# Antibody contacts on a putative pterin-4-alpha-carbinolamine dehydratase

The surface at stake here is a mixed patch: the end of the target's first long helix and the loop after it, two nearby strands carrying acidic and basic side chains, part of another helix, and the C-terminal tail. The target is a putative pterin-4-alpha-carbinolamine dehydratase from Actinomycetota, and the binder is an antibody Fv. Every structure and binding effect below is computed; none has been measured.

Target sequence: MSTLDDDAVASALAGLAWEREGNELVKTVKLKDFAQAMRFVNAVAEAAEAANHHPDISISWNTVRLQLSTHSAGGITQKDLDLARRIDGLG

Starting design, both variable domains: VH: QVQLLESGGKLVKPGGSLRLSCAASGFPLEFHRMIWIRQAPGKGLEWISYISGKGANTIYADSLMGRFTISRDNAKNSLYLQMNSLRTEDTAVYYCARQDVEIDEESSSTLAIDHWGQGTLVTVSS VL: DIVMTQSPLSLPVTPGEPASISCRSSQSLVNSNGNNLLEWYLQKPGQSPQLLIYLASNRFSGVPDRFSGSGSGTDFTLKISRVEAEDAGVYYCMQILQFPLTFGGGTKVEIK

A model of the two together, with the target as the first chain:
Amino acid sequence: MSTLDDDAVASALAGLAWEREGNELVKTVKLKDFAQAMRFVNAVAEAAEAANHHPDISISWNTVRLQLSTHSAGGITQKDLDLARRIDGLG
Amino acid sequence: QVQLLESGGKLVKPGGSLRLSCAASGFPLEFHRMIWIRQAPGKGLEWISYISGKGANTIYADSLMGRFTISRDNAKNSLYLQMNSLRTEDTAVYYCARQDVEIDEESSSTLAIDHWGQGTLVTVSS
Amino acid sequence: DIVMTQSPLSLPVTPGEPASISCRSSQSLVNSNGNNLLEWYLQKPGQSPQLLIYLASNRFSGVPDRFSGSGSGTDFTLKISRVEAEDAGVYYCMQILQFPLTFGGGTKVEIK
Repeated sequence: MSTLDDDAVASALAGLAWEREGNELVKTVKLKDFAQAMRFVNAVAEAAEAANHHPDISISWNTVRLQLSTHSAGGITQKDLDLARRIDGLG
Repeated sequence: QVQLLESGGKLVKPGGSLRLSCAASGFPLEFHRMIWIRQAPGKGLEWISYISGKGANTIYADSLMGRFTISRDNAKNSLYLQMNSLRTEDTAVYYCARQDVEIDEESSSTLAIDHWGQGTLVTVSS
Repeated sequence: DIVMTQSPLSLPVTPGEPASISCRSSQSLVNSNGNNLLEWYLQKPGQSPQLLIYLASNRFSGVPDRFSGSGSGTDFTLKISRVEAEDAGVYYCMQILQFPLTFGGGTKVEIK
């Protein structure tokens, strides 16, 4: 799996509720409370397992930060974009 | 109540510079990606720039040829568009707009433009 | 760039009659979730644009049910079942699948 060039990533961000930070896609979500944050995290975990591709997940009370990158490729790949899009579809 | 109010549009000579402001109220700007869209008199809508919620990413329409810079000051809940080397074809009403990102129980995220400002007119003429 | 083509350019309509507006994209607007990233906006005379439809077929909050969006892939339609005087204005489709964001050229709906 090869990394996507910068223009491809930038173009794809139009339809994604994620930001690019360096070689990662980042999403920060503030939920109503800790219980809602944990429900969101568990939904993300289910999507990540199904895709066999996993974000770094940080939780601070009601705030969840997700970071996606493909370590083996050293940057952002189509797997990262596909999972980011899937996570944006979680309700 | 969500509101976006642009200001700073005026008559400017070709080659001049102008800074537009967009004041946001009723929501914290830092959680929303913001865009500028323009509309030349009697013409359609043209997207011109995007900035991410934290300001880490910016993207510009190629037609701007590097002459415009979008920025935000989340502490002041404000969005800006710096316009340099203005040309007559830049004459337009400039709108700031919010792309909403919603996470709720069963809804997909939407990036629709759910709020538009009133617009501010920039006229570039000698 | 994704080119968005609207037709007709101008659409005079008698109040109470239906209206139909076409939007075609130069490539599919379906994302990996199966959603069509196509939106419809109305700009009434002297006003800024307002959102009508998102994800090709979902009405935005407060939009009357006489407005409906349909279509998939590259061909999309906005229908107004019974046009009212307040529906006059220019309708735009827009894709949000990729930057640059692009609008259709607009369809001016006029009340006869």

HC is the heavy chain and LC the light chain. Numbers run sequentially along each chain, so they are not Kabat positions. Each design modifies the incumbent, the best-ranked design so far.

## The CDR3 loops against the helix end and the tail

The first replacement is HC S109T, in CDR-H3. S109 pairs backbone to backbone with target D88, near the C-terminus. The design ranks level with the incumbent, which stays. In the model, T109 rests against target A17 instead, and the D88 pairing is gone. Threonine's extra methyl group may make up for the lost hydrogen bond by touching a small hydrophobic residue.

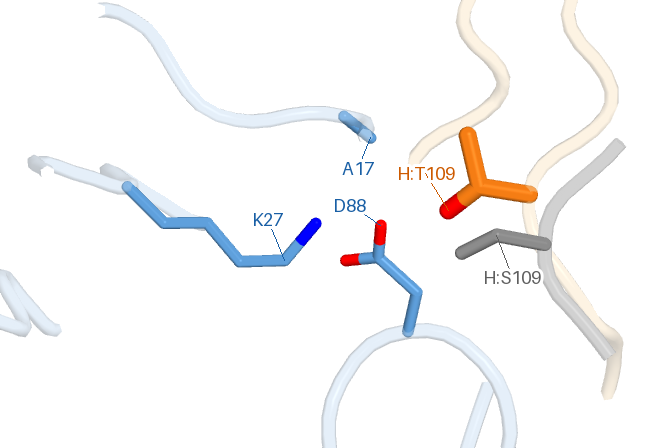
Close-up of HC S109T, with the old side chain in gray, the new one in orange and target residues A17, K27 and D88 in blue. Each close-up shows one of several predicted models, with close polar atoms joined by dashes; the text follows the consensus of the predictions, so the two can differ.

LC F99I changes CDR-L3. F99 makes backbone hydrogen bonds to target S11, while its ring lies against L13 and A14. This design ranks worse than the incumbent and is dropped. The model gives no dependable placement for I99, so the contacts explain little. One possibility is that isoleucine, branched right beside the backbone, is awkward where the backbone does much of the work.

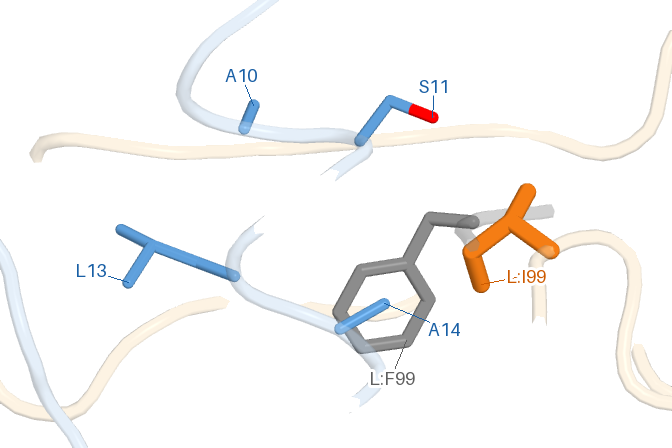
Close-up of LC F99I near target residues A10, S11, L13 and A14.

HC S107T returns to CDR-H3, where S107 only grazes target L90 and G91. The modelled interface neither improves nor deteriorates, and the incumbent is kept. T107 grazes the same two residues, as might be expected from so small a change in size and polarity.

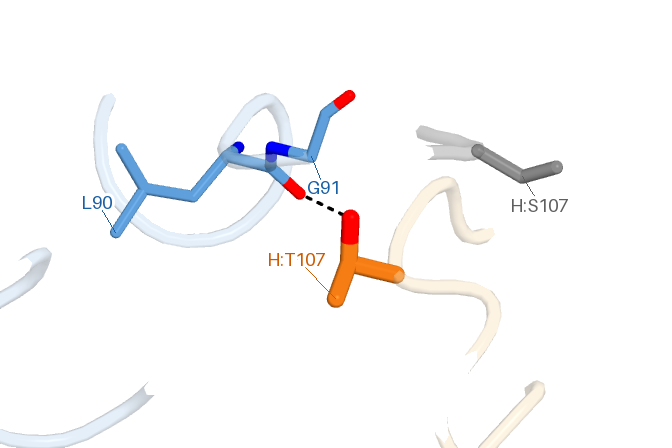
Close-up of HC S107T, the old binder laid onto the new pose, with target residues L90 and G91.

## HC position 33 and the loop after the helix

The next design combines three heavy-chain replacements, R33W + E106L + S108Q. The R33 side chain, in CDR-H1, hydrogen-bonds to the backbone of target L13, A14 and L16. E106 lightly touches G91, and S108 does the same with D88 and G89. The combination ranks far worse than the incumbent, which stays. None of the three new residues has a trustworthy position in the model. Losing arginine's charge and hydrogen bonds is a plausible cause, but this design cannot separate it from the other two changes.

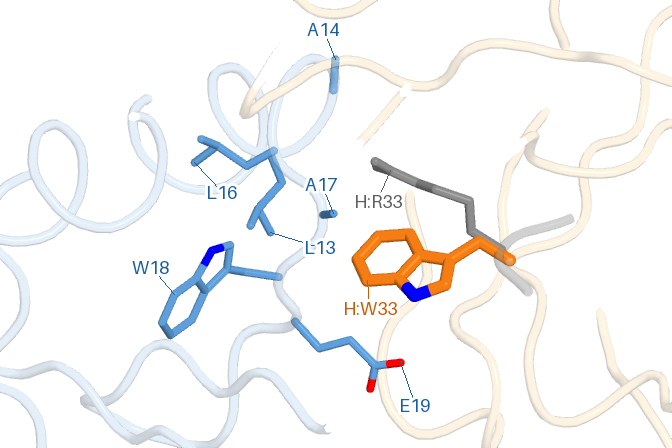
Close-up of HC R33W, the variant laid onto the earlier design's pose, with target residues L13, A14, L16, A17, W18 and E19.

HC R33V changes that arginine alone, so the hydrogen bonds to L13, A14 and L16 are the contacts at stake. It too is a far poorer predicted binder, and the incumbent remains. V33 has no reliable placement, but the likely reason is simple: valine's side chain is uncharged and cannot hydrogen-bond, so it cannot do arginine's job.

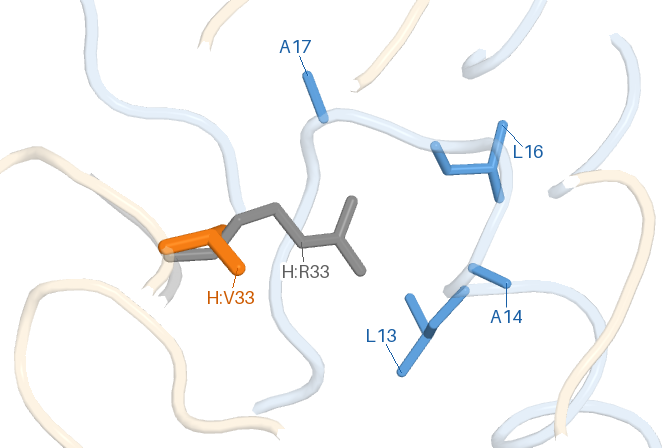
Close-up of HC R33V, the variant laid onto the earlier design's pose, with target residues L13, A14, L16 and A17.

HC S107I puts a greasy side chain where S107 merely brushes L90 and G91. The result is a tie, and the incumbent is not replaced. I107 now lies against target F40, and HC E105 reaches K32, but LC N31 lets go of R85. The new hydrophobic contact may simply be offset by that loss.

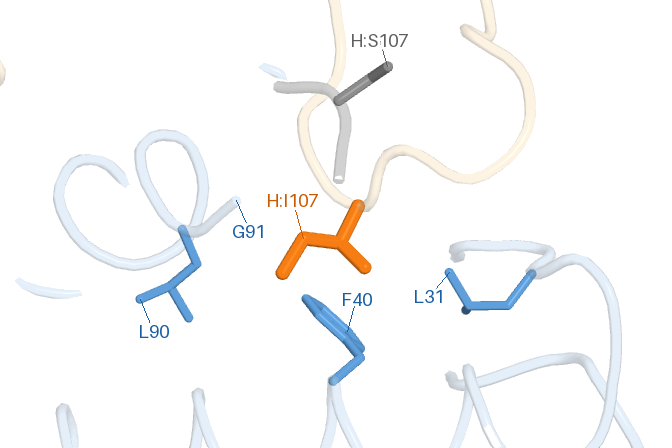
Close-up of HC S107I, the old binder laid onto the new pose, with target residues L31, F40, L90 and G91.

## The light chain beside G15

LC I96L sits in CDR-L3, where I96 pairs backbone to backbone with target G15. Predicted affinity is about unchanged, so the incumbent stands. L96 only skims A14 and G15, while HC R33 gains a hydrogen bond to the backbone of W18. That gain may balance the lost pairing.

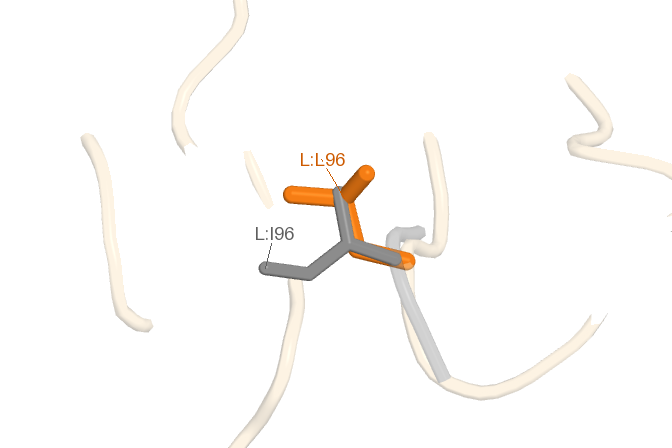
Close-up of LC I96L; no target residue is close enough to be drawn.

LC L37V trims a CDR-L1 side chain that just reaches G15. The design is on a par with the incumbent, which is retained. V37 has no lasting target contact, and three others vanish: HC I59 against A10, and the backbone pairings of LC I96 with G15 and LC F99 with S11. The contacts do not explain why these losses carry no visible penalty.

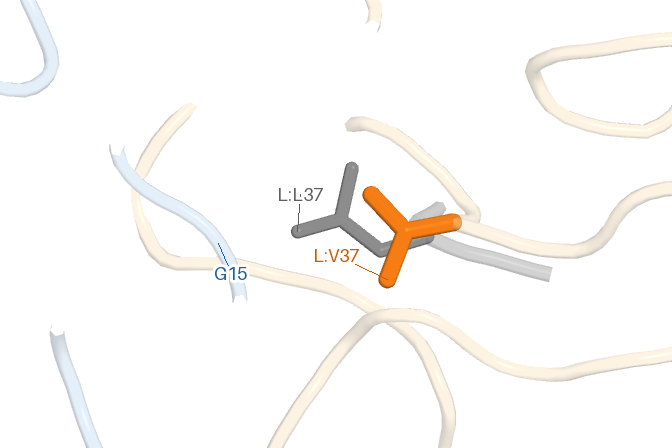
Close-up of LC L37V with target residue G15.

Another design joins HC K54E + HC L111S + LC I96H. K54, in CDR-H2, rests on target E19 and hydrogen-bonds to it through its own backbone. L111 sits against G15, L16 and A17, and I96 holds its backbone pairing with G15. This trio is expected to reduce affinity by a large margin, and the incumbent stays. No new residue is placed with confidence. K54E sets a negative charge near the negative E19, and L111S gives up a hydrophobic side chain; either could hurt, but the design does not show which matters.

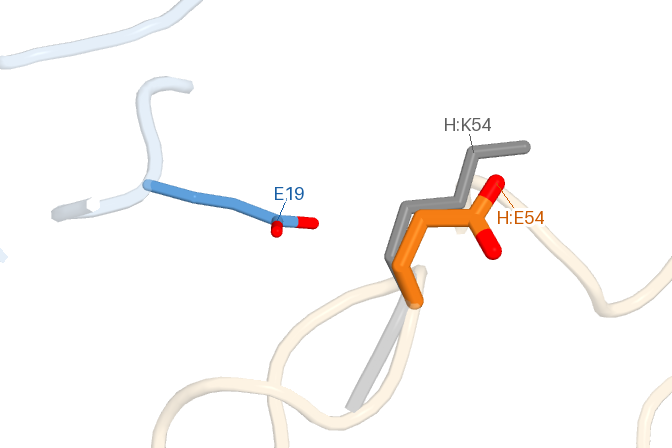
Close-up of HC K54E, the variant laid onto the earlier design's pose, with target residue E19.

LC I96N swaps a hydrophobic side chain for a polar one at the position that pairs with G15. It ranks the same as the incumbent, which is kept. N96 preserves the backbone pairing, which probably explains why the change of side chain matters so little.

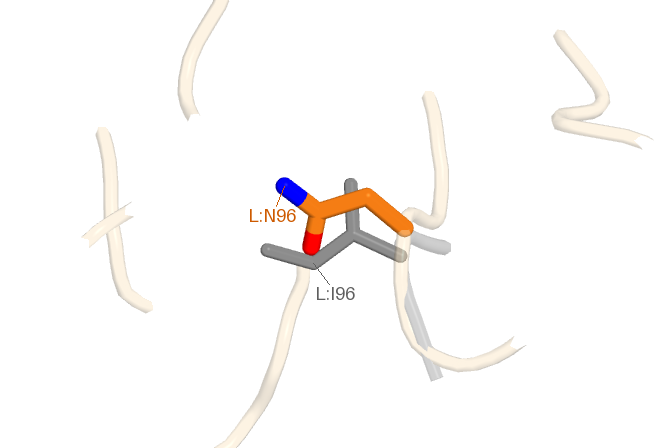
Close-up of LC I96N; no target residue is close enough to be drawn.

## S11, F40 and the tail

The next design combines HC S52G + LC L37Y + LC F99G. S52 leans on E19, L37 touches G15 lightly, and F99 has its backbone bonds to S11 plus its ring against L13 and A14. This design ranks better and becomes the incumbent. G99 keeps both kinds of backbone hydrogen bond to S11 without the ring. G52 still grazes E19, and Y37 grazes G15 and D88. Elsewhere, HC R33 bonds to the backbone of W18, and HC Y50 both bonds to the backbone of A14 and rests on it, while LC I96 loses G15. The gain belongs to the trio, since no variant isolates any member.

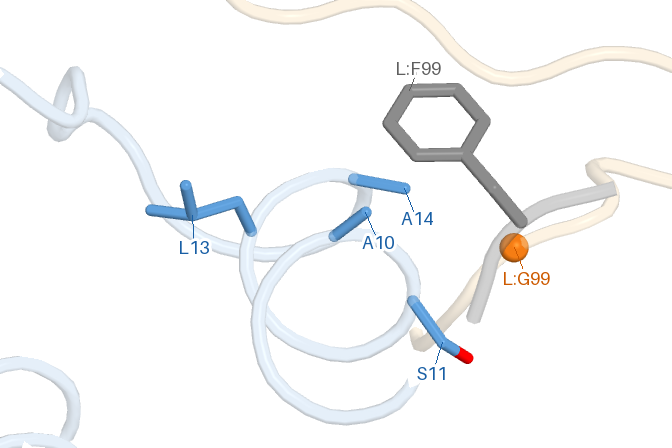
Close-up of LC F99G near target residues A10, S11, L13 and A14.

HC S107N builds on that design, in which S107 has no steady target contact. It is a better predicted binder and takes over as the incumbent. N107 settles against F40 and L90, HC V101 gains A17, HC E106 pairs by backbone with G91, and LC N35 bonds to the backbone of D88. In exchange, HC R33 loses L16, HC L111 loses G15, and LC G99 loses its backbone pairing with S11. Asparagine's longer side chain probably helps it reach a surface that serine misses.

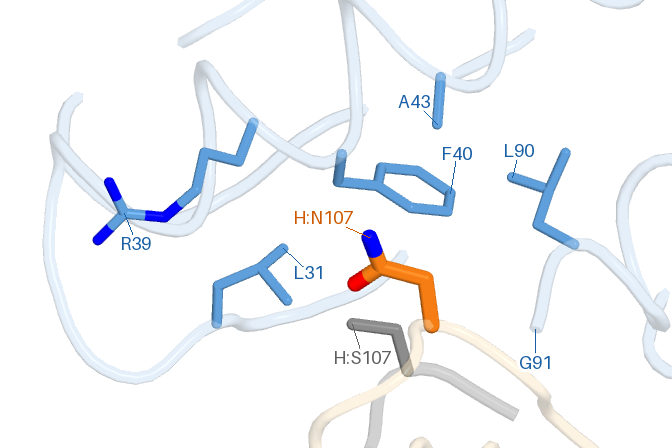
Close-up of HC S107N with target residues L31, R39, F40, A43, L90 and G91.

HC T110F replaces a threonine that barely meets A17. The modelled interface improves again, and this design becomes the incumbent. Yet F110 itself has no steady target contact. The changes lie around it: R33 regains L16, S109 rests on D88, and L111 trades A17 for G15, while LC N35 loses D88. The phenylalanine may act indirectly through the loop, but the contacts do not settle the matter.

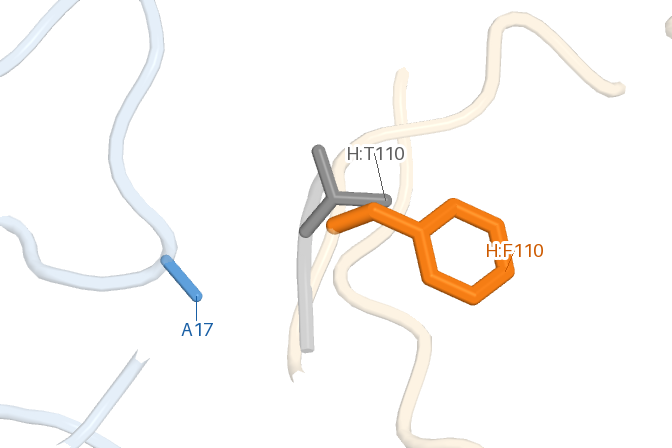
Close-up of HC T110F with target residue A17.

HC I103F enlarges a CDR-H3 side chain that sits among V29, L31 and F40. This design ranks worse, and the incumbent holds. F103 touches K27 and V29 but loses L31 and F40, and N107 also comes off F40. HC I59 gains S11, evidently too little to compensate. The larger ring probably fits this hydrophobic spot less well than isoleucine.

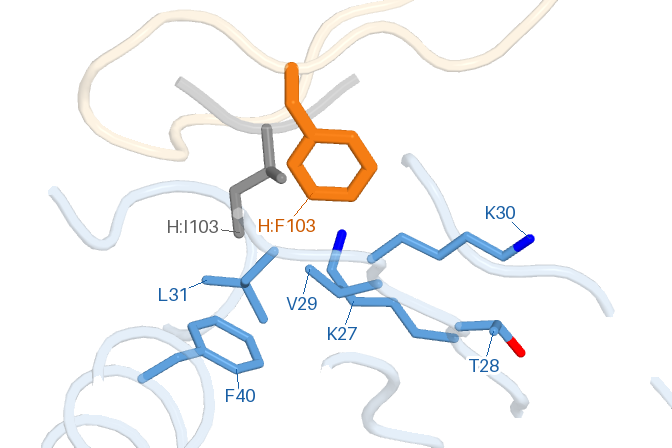
Close-up of HC I103F with target residues K27, T28, V29, K30, L31 and F40.

LC G99T adds a side chain where G99 hydrogen-bonds to S11 through its backbone. The replacement is expected to reduce affinity, so it is not carried forward. T99 only brushes S11 and A14, and LC L101 loses A14, although HC L111 gains A17. The likely cost is the loss of the S11 hydrogen bonds.

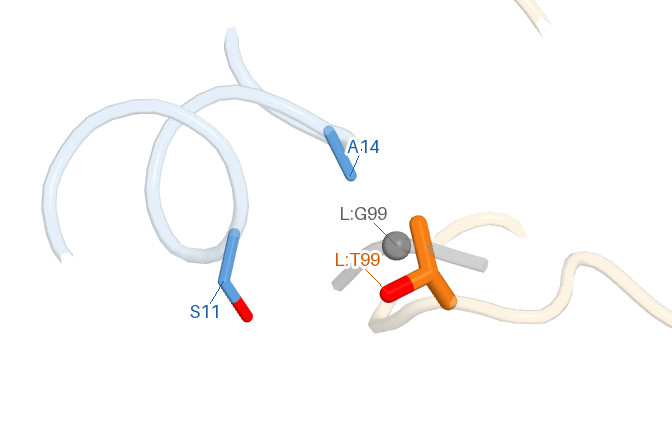
Close-up of LC G99T with target residues S11 and A14.

The overall best design therefore carries HC S52G, S107N and T110F with LC L37Y and F99G, and it ranks far better than the starting design.

Final design, both variable domains: VH: QVQLLESGGKLVKPGGSLRLSCAASGFPLEFHRMIWIRQAPGKGLEWISYIGGKGANTIYADSLMGRFTISRDNAKNSLYLQMNSLRTEDTAVYYCARQDVEIDEENSSFLAIDHWGQGTLVTVSS VL: DIVMTQSPLSLPVTPGEPASISCRSSQSLVNSNGNNYLEWYLQKPGQSPQLLIYLASNRFSGVPDRFSGSGSGTDFTLKISRVEAEDAGVYYCMQILQGPLTFGGGTKVEIK

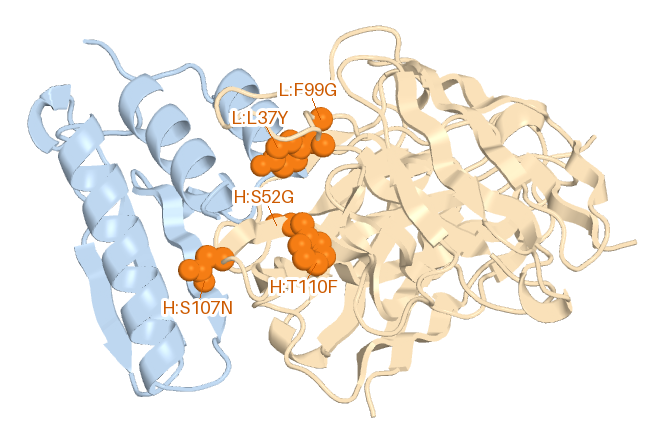
The whole final complex, with the target in pale blue, the binder in pale orange and the side chains that differ from the start as orange spheres.

## What this target wants from a binder

The predictions favor keeping arginine at HC 33. In the final model it bonds to the backbone of L13, A14, L16 and W18 and forms a salt bridge with E19; valine alone is heavily penalized, and tryptophan appears only in a failed combination.

CDR-H3 supplies the hydrophobic contacts. Isoleucine suits HC 103, against V29, L31 and F40, better than phenylalanine does. Leucine at HC 111 sits on G15 and L16, though its value was tested only within a trio. At HC 107, asparagine is favored; threonine and isoleucine merely tied, in an earlier background. Phenylalanine at HC 110 helps for reasons that remain unclear.

LC 99 appears to need its backbone free to meet S11. Isoleucine and threonine, both branched beside the backbone, rank worse, while glycine succeeds as part of a trio. LC 96 tolerates leucine and asparagine.

Near E19 and E21, a positive side chain at HC 54 makes sense, and an acidic one looks risky, though that too was tried only in combination.